User: A phenylalanine on a helix, close to an aspartate and an arginine, marks the site on this bacterial MPN domain-containing protein. The binder is an antibody Fv.

The target is: MGLFGFGKTAVHISRSVYEEILNHARESYPNECCGVLVGANYGGERKIFESHRATNANTDRAHDRYIIEANEFNLIDKMARSQSMDIMGFYHSHPDHPDKPSETDRQEGQTGYSYIIISVKGGKDTSMRSWMIEEDTSPFTEEKIKVLENQ

The starting design is: VH: QVQLQQSGPRLVRPSQTLSLTCAISGDSVDDSGYSWSWIRQSPSRGLEWLGRTYYRSRWKNYYAVSVKSRITVNPDTSRNQFTLQLNSVTPEDTALYYCARRPRFGPVIGGFDYWGQGTLVTVSS VL: QSALTQPASVSGSPGQSITISCTGTSSAVKKGYFVSWYQQHPDKAPKVLLYDVSKRPSGVSSRFSGSKSGNTASLTISGLQAEDQADYHCSSKAGANTFVFGGGTKLTVL

This is the structural model for those sequences.
Amino acid sequence: MGLFGFGKTAVHISRSVYEEILNHARESYPNECCGVLVGANYGGERKIFESHRATNANTDRAHDRYIIEANEFNLIDKMARSQSMDIMGFYHSHPDHPDKPSETDRQEGQTGYSYIIISVKGGKDTSMRSWMIEEDTSPFTEEKIKVLENQ
Amino acid sequence: QVQLQQSGPRLVRPSQTLSLTCAISGDSVDDSGYSWSWIRQSPSRGLEWLGRTYYRSRWKNYYAVSVKSRITVNPDTSRNQFTLQLNSVTPEDTALYYCARRPRFGPVIGGFDYWGQGTLVTVSS
Amino acid sequence: QSALTQPASVSGSPGQSITISCTGTSSAVKKGYFVSWYQQHPDKAPKVLLYDVSKRPSGVSSRFSGSKSGNTASLTISGLQAEDQADYHCSSKAGANTFVFGGGTKLTVL
Repeated sequence: MGLFGFGKTAVHISRSVYEEILNHARESYPNECCGVLVGANYGGERKIFESHRATNANTDRAHDRYIIEANEFNLIDKMARSQSMDIMGFYHSHPDHPDKPSETDRQEGQTGYSYIIISVKGGKDTSMRSWMIEEDTSPFTEEKIKVLENQ
Repeated sequence: QVQLQQSGPRLVRPSQTLSLTCAISGDSVDDSGYSWSWIRQSPSRGLEWLGRTYYRSRWKNYYAVSVKSRITVNPDTSRNQFTLQLNSVTPEDTALYYCARRPRFGPVIGGFDYWGQGTLVTVSS
Repeated sequence: QSALTQPASVSGSPGQSITISCTGTSSAVKKGYFVSWYQQHPDKAPKVLLYDVSKRPSGVSSRFSGSKSGNTASLTISGLQAEDQADYHCSSKAGANTFVFGGGTKLTVL
């Protein structure tokens, strides 16, 4: 059903992560924010339990793309693996733009990660969607976000 | 602090398998933030990327089209190293072979930041 | 036929600025947002000089700078010094998981 099923797959996000990444996006408005999502994969069901704010290393145009330095990524990866977890994906904000992938996002996306995009309009009106690429040549497809109530 | 140390034979006969080893210190071959590549250099072709391996839940391998039918890159977590096997070599495979590390893709960016010392391999009768 | 074209050689005098180009021959560079540059002295392994077009690793002089316009990336060396005499290679993604190098440029400092 999952691999050959219909429609959208799902990503499960703890309540604390959901709230933290929204807060990060609001605090950063009108600037783009980004970060790393940590969790585990349970038989194709991806669950995110932690988020880690990251510095956007893109100096050209923060609104066009986000870049996380390899050393920062590696630190987060080592911390995740010490907890028997893995990097599950990334998030970034789109100040005053939709929670959909930009053309730059499409060109730079990798398979197997959840890409959460947070729209922050006027600093207050927020929404978020999650996206993934299933195969190297596939377009982004939306994932359903399910918030875990116990966390 | 990361170092890549290469080893392997310098002379290989045509039709045999070229095998080289790259031992890693200061990092782990299964560090999912990085990938591990083999690159060779010759006067006629310059630098030529051959293939890479990296770990994410499973081992992933990608190879250049020019050698895809003959190449295998094998990680070894117990020895913290990775190897190149290039089958059915010809004199055109004579080159200086390097191993190198590079950050994996996504929002993580970087170049080949650490290189082995190089191993000149001659394929000759 | 390299997917990335570099001039075979360039030269300059001490104190001058020089620029080395790296041009994609079609779609290679439009996917190569991650252009990187390598300096290689004789009998040495290449050393990363710039990554992501313009970023310098720790320990690389600010005399080295990078830019990209269209399908051409450029390495600029200001205040040319004798030790800058070396081969310079550019690299970019060739596909989602594969890479390509330019043919290399020999820099001579006169």

How should I read its variants?

Advisor: Structures and effects on binding alike are computed from a model's assessment of the interface, not measured. Each variant is compared with the baseline, the best design so far. Binder residues carry HC or LC for heavy or light chain, numbered sequentially along each; unprefixed residues belong to the target.

User: What happens with S to R at HC position 32 and R to N at HC position 56?

Advisor: The predicted effect is neutral, so the baseline stays. HC R32 replaces a hydrogen bond to D77 with salt bridges to D77 and D86, but sits near the positive R81. HC N56 still rests against Y113 but loses the hydrogen bond to the G112 backbone. Gains and losses may cancel.

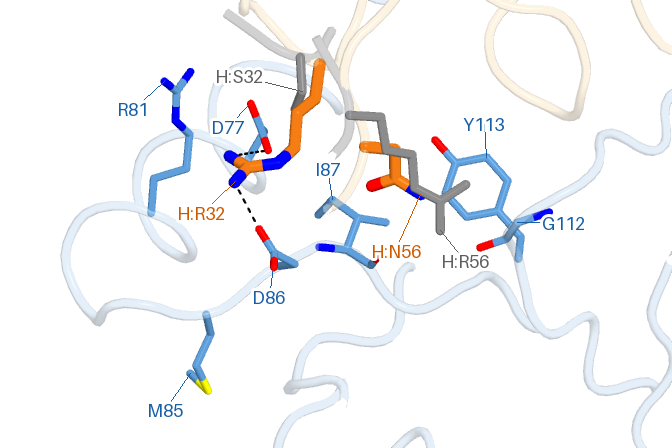
HC S32R and R56N near D77, R81, D86 and Y113, with old side chains gray, new ones orange and target residues blue. These views use one predicted model apiece and draw its polar contacts as dashes; a bond that most other predictions lack is treated as absent in the text.

User: And D to W at HC position 30, with Y to L at HC position 34?

Advisor: This is predicted to destabilize the complex and is dropped. In the baseline, HC D30 forms a salt bridge with R81, and HC Y34 hydrogen-bonds to N74. Losing those polar groups may matter, but the variant cannot be placed reliably.

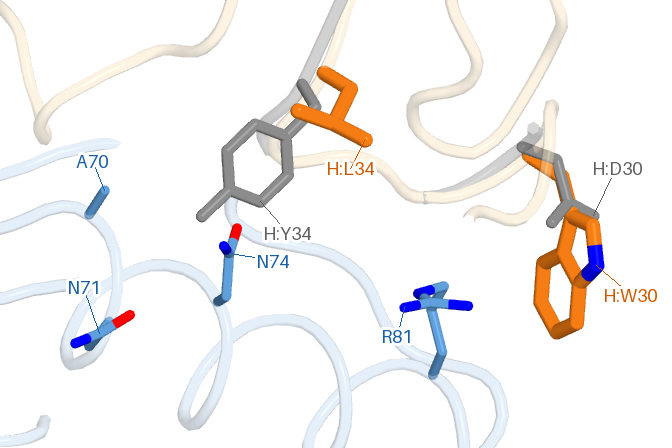
HC D30W and Y34L with target A70, N74 and R81.

User: What about G to A at HC position 33?

Advisor: It is predicted to stabilize the complex and becomes the baseline. This CDR-H1 glycine only grazes the target helix, whereas alanine sits against A70 and F73, suggesting useful nonpolar contact from the added methyl. Elsewhere, HC Y55 meets R81, LC K55 pairs with D60, and HC D31 is no longer near the like-charged D77, though HC Y34 loses its hydrogen bond to N74.

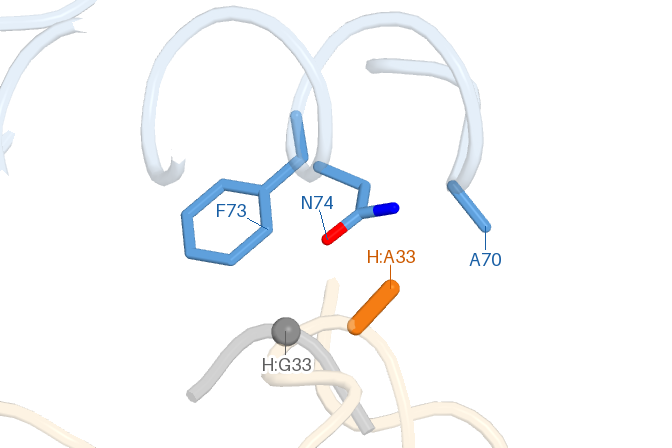
HC G33A beside target A70, F73 and N74.

User: How about S to N at HC position 32 and A to M at HC position 33?

Advisor: The predicted effect is strongly negative, so the baseline holds. These positions supply the hydrogen bond to D77 and the packing against A70 and F73. With no dependable structure for the variant, neither mutation can be singled out.

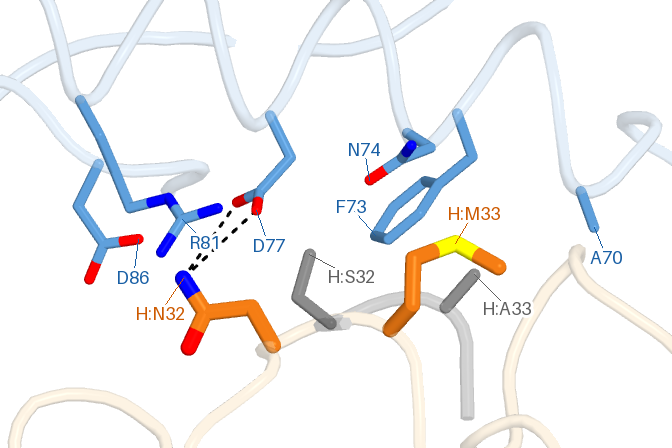
HC S32N and A33M with target A70, F73 and D77.

User: In CDR-H3, what do V to L at HC position 108 and I to K at HC position 109 do?

Advisor: They are computed to be highly favorable, and both are carried forward. HC K109 trades isoleucine's contact with I67 for a salt bridge to E108, despite the positive R65 nearby. HC position 108 has no consistent target contact before or after. HC R104 also gains a hydrogen bond to Q110, and HC G106 a backbone pairing with I68. The new charge pair is a plausible cause, but it is not isolated.

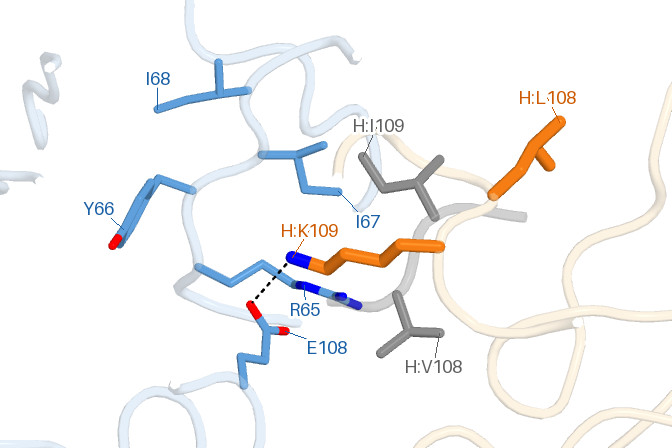
HC V108L and I109K near target R65, I67 and E108.

User: And F to N at HC position 105, with G to R at HC position 106?

Advisor: This is predicted to destabilize the complex greatly and is discarded. In the baseline, HC F105 nestles among F73, F90 and Y113, while HC G106 pairs with the I68 backbone. The variant's placement is uncertain, but asparagine probably suits that aromatic patch poorly, and arginine may crowd the loop.

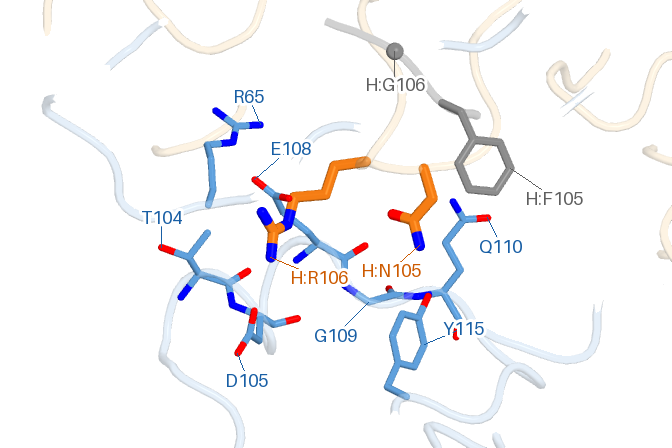
HC F105N and G106R laid onto the earlier design's pose, near target R65, E108 and Q110.

User: What about D to E at HC position 30 and A to R at HC position 33?

Advisor: Predicted stability is about the same, so neither is kept. Either acid at HC position 30 only brushes R81. HC R33 retains contact with A70, adds F73 and N74, and hydrogen-bonds to N71, while HC S32 switches its hydrogen bond from D77 to R81. A long side chain apparently fits, yet the extra contacts bring no net gain.

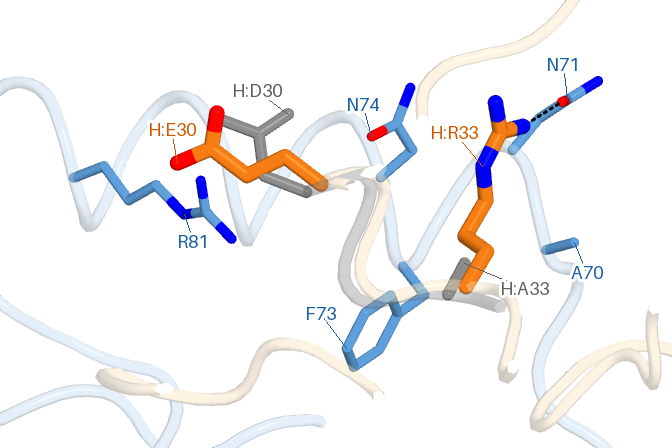
HC D30E and A33R with target A70, N71, F73 and R81.

User: What does S to W at HC position 32 do alone?

Advisor: It is computed to be highly unfavorable, so serine stays. HC S32 touches F73 and hydrogen-bonds to D77; the tryptophan variant has no trustworthy arrangement. Since flexible arginine is tolerated in an earlier pair, the rigid ring may be more troublesome than size alone.

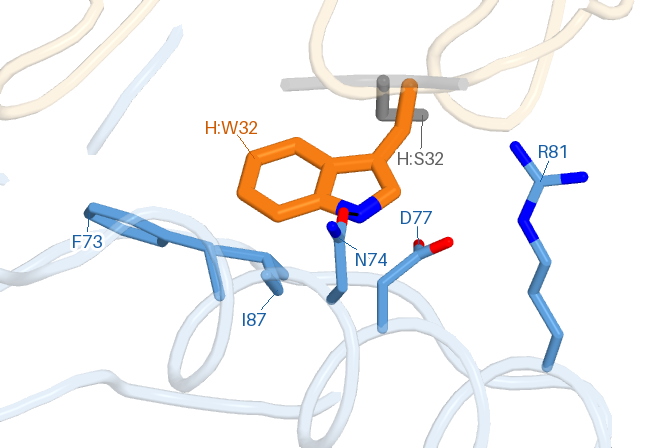
HC S32W with target F73, D77 and R81.

User: And D to S at HC position 31?

Advisor: The predicted effect is negative, and aspartate remains. Serine turns a marginal contact with N74 into a hydrogen bond. HC A33 also bonds to N74 and LC N97 to D136, while LC T98 loses its packing against D136. These contacts do not readily explain the decline.

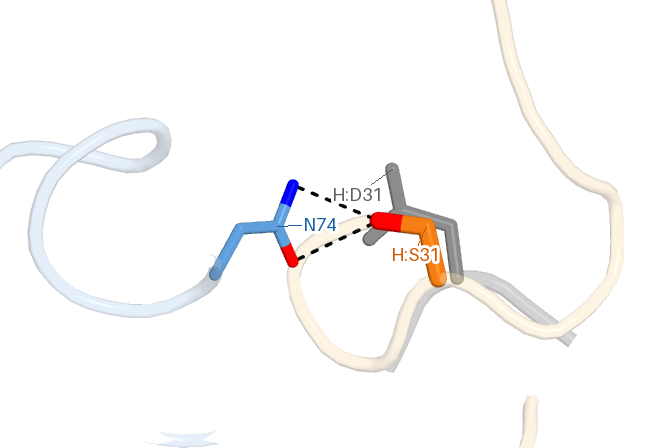
HC D31S beside target N74.

User: How do K to E at HC position 60 and G to V at HC position 111 fare?

Advisor: They are predicted to stabilize the complex, and both join the baseline. Neither position, in CDR-H2 and CDR-H3 respectively, consistently touches the target before or after. LC K31 gains contact with Q107, and HC R56 loses a hydrogen bond to the T111 backbone. The benefit may be indirect, through loop shape or overall charge.

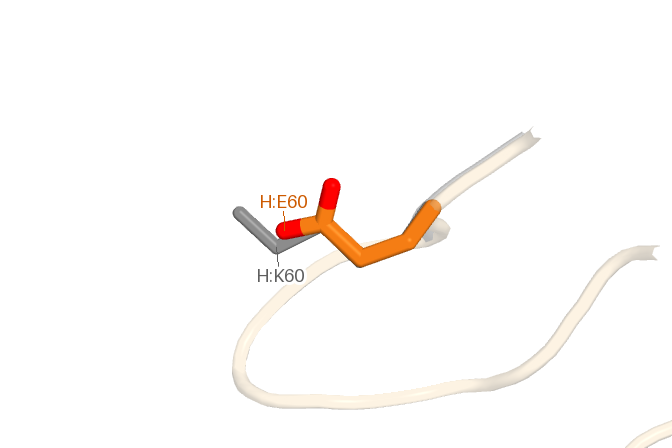
HC K60E, with no target residue close enough to draw.

User: What about Y to F at HC position 34 and K to S at LC position 31?

Advisor: The pair is computed to be neutral and is not adopted. Either ring at HC position 34 only skims A70. In CDR-L1, serine gives up most of lysine's contact with E103 and Q107, suggesting that it contributes little.

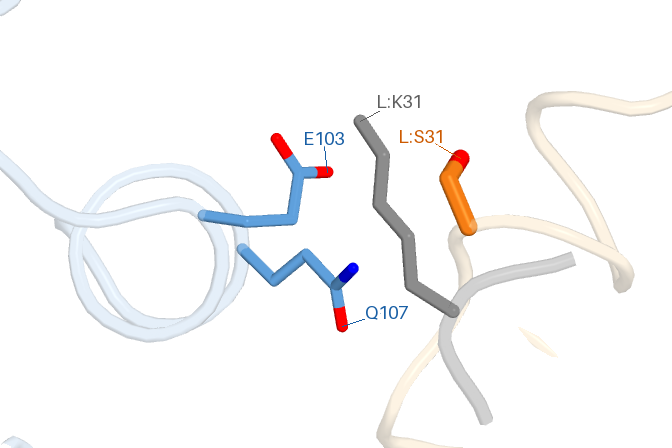
LC K31S near target E103 and Q107.

User: And G to S at HC position 106, with G to A at LC position 95?

Advisor: The predicted effect is strongly negative, so both glycines stay. HC S106 keeps the backbone bond to I68, and LC A95 presses against D136, which glycine hardly reaches. HC P107 gains contact with I67 and E69, while LC T98 loses packing against D136. The contacts leave so large a drop unexplained; one loop or both may need glycine's backbone freedom.

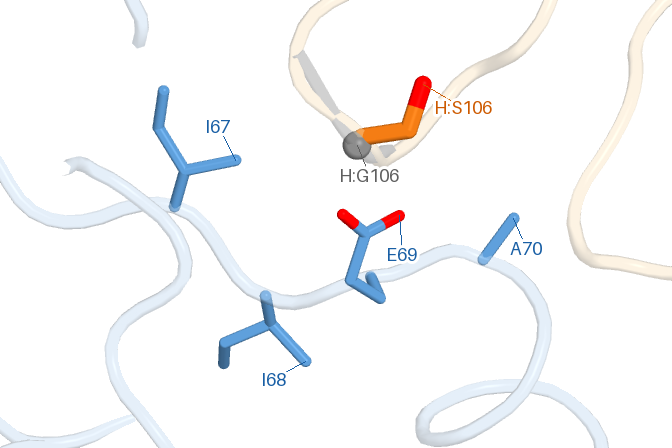
HC G106S alongside target I67, I68 and E69.

User: What follows from Y to W at HC position 54 and N to F at LC position 97?

Advisor: This is computed to be unfavorable, and the baseline stands. HC position 54 stays peripheral. LC F97 lies against Q110 and T111 and keeps its backbone bond to D136, but loses asparagine's hydrogen bond to T111. HC Y62 also loses its bond to T111. Nonpolar contact may be a poor substitute on this polar loop.

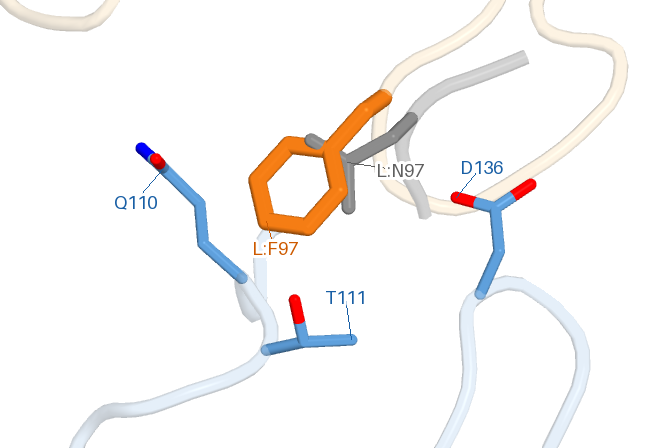
LC N97F with target Q110, T111 and D136.

User: How about K to P at HC position 109 and N to D at LC position 97?

Advisor: The pair is predicted to destabilize the complex and is set aside. Proline removes the salt bridge to E108 and scarcely reaches R65. LC D97 still hydrogen-bonds to T111 but puts a negative charge beside D136. Either change could be responsible.

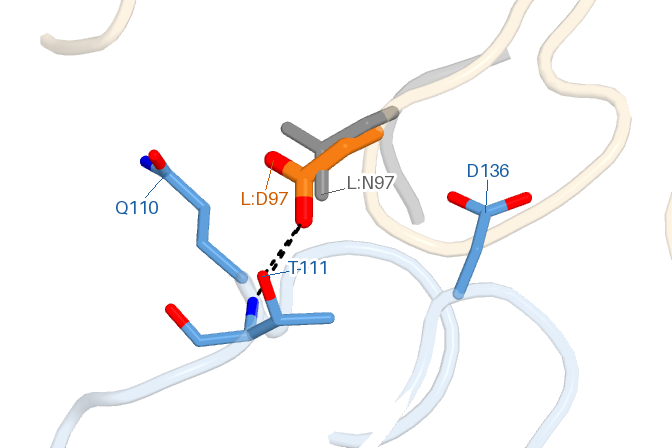
LC N97D near target Q110, T111 and D136.

User: And F to L at HC position 105, with G to Y at LC position 95?

Advisor: This is computed to be highly unfavorable, so neither is retained. No reliable arrangement emerges. Leucine may fill the patch of F73, F90 and Y113 less well than phenylalanine, or tyrosine may not fit where glycine lies near D136.

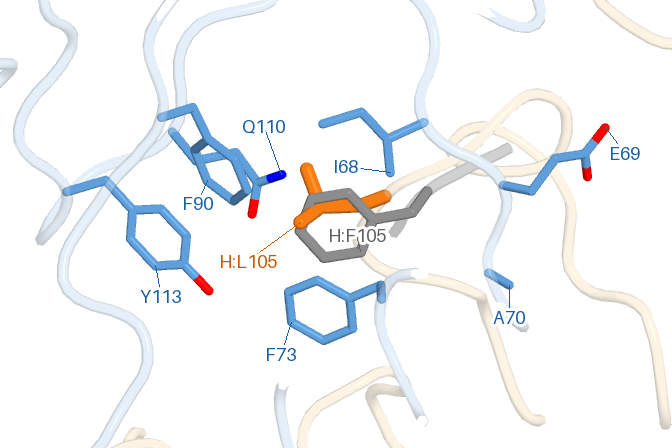
HC F105L with target F73, F90 and Y113.

User: What about S to Q at HC position 57 and K to V at LC position 31?

Advisor: The predicted effect is negligible, leaving the baseline in place. HC Q57 makes fuller contact with D86 than serine does, while LC V31 loses lysine's contacts with E103 and Q107. Both positions appear tolerant.

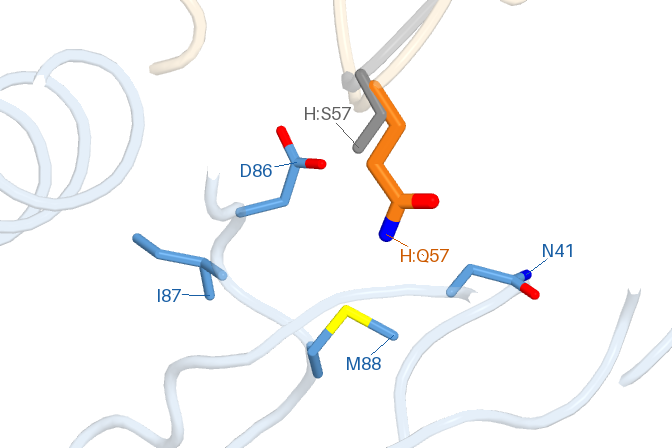
HC S57Q near target D86, I87 and M88.

User: Which design is best overall?

Advisor: The one with G to A at position 33, K to E at 60, V to L at 108, I to K at 109 and G to V at 111, all in HC. It is predicted to be far more favorable than the start, with a confidently modelled interface.

Its sequence is: VH: QVQLQQSGPRLVRPSQTLSLTCAISGDSVDDSAYSWSWIRQSPSRGLEWLGRTYYRSRWENYYAVSVKSRITVNPDTSRNQFTLQLNSVTPEDTALYYCARRPRFGPLKGVFDYWGQGTLVTVSS VL: QSALTQPASVSGSPGQSITISCTGTSSAVKKGYFVSWYQQHPDKAPKVLLYDVSKRPSGVSSRFSGSKSGNTASLTISGLQAEDQADYHCSSKAGANTFVFGGGTKLTVL

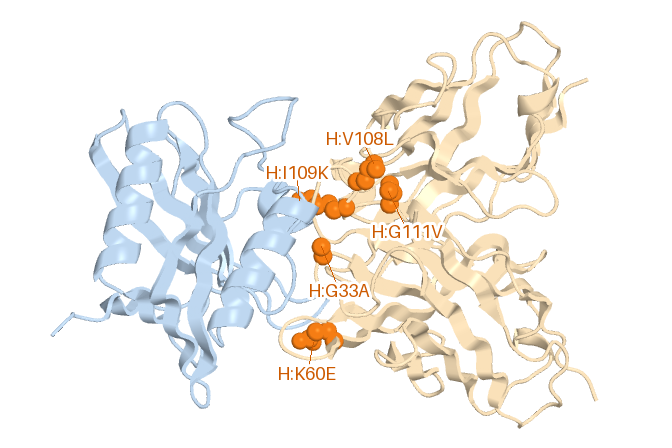
The whole final complex, with the target pale blue, the binder pale orange and side chains that differ from the start as orange spheres.

User: What does this target want from a binder?

Advisor: The predictions favor a CDR-H3 with an aromatic HC F105 against F73, F90 and Y113, HC G106 paired with the I68 backbone, HC R104 hydrogen-bonding to Q110 and Y113, and a positive HC K109 facing E108. Along the target helix, they favor HC S32 bonding to D77 and HC A33 against A70; that alanine is the only gain traced to a single mutation. Polar contacts complete the interface: LC N97 and HC Y62 with T111, LC D52 with R65, and CDR-L3 with D136.

They disfavor tryptophan at HC position 32 and serine at HC position 31. On evidence from paired mutations only, they also argue against replacing HC F105, HC G106 or LC G95, putting proline at HC position 109, or making LC position 97 aromatic or acidic. Added contacts alone do not ensure a better predicted complex.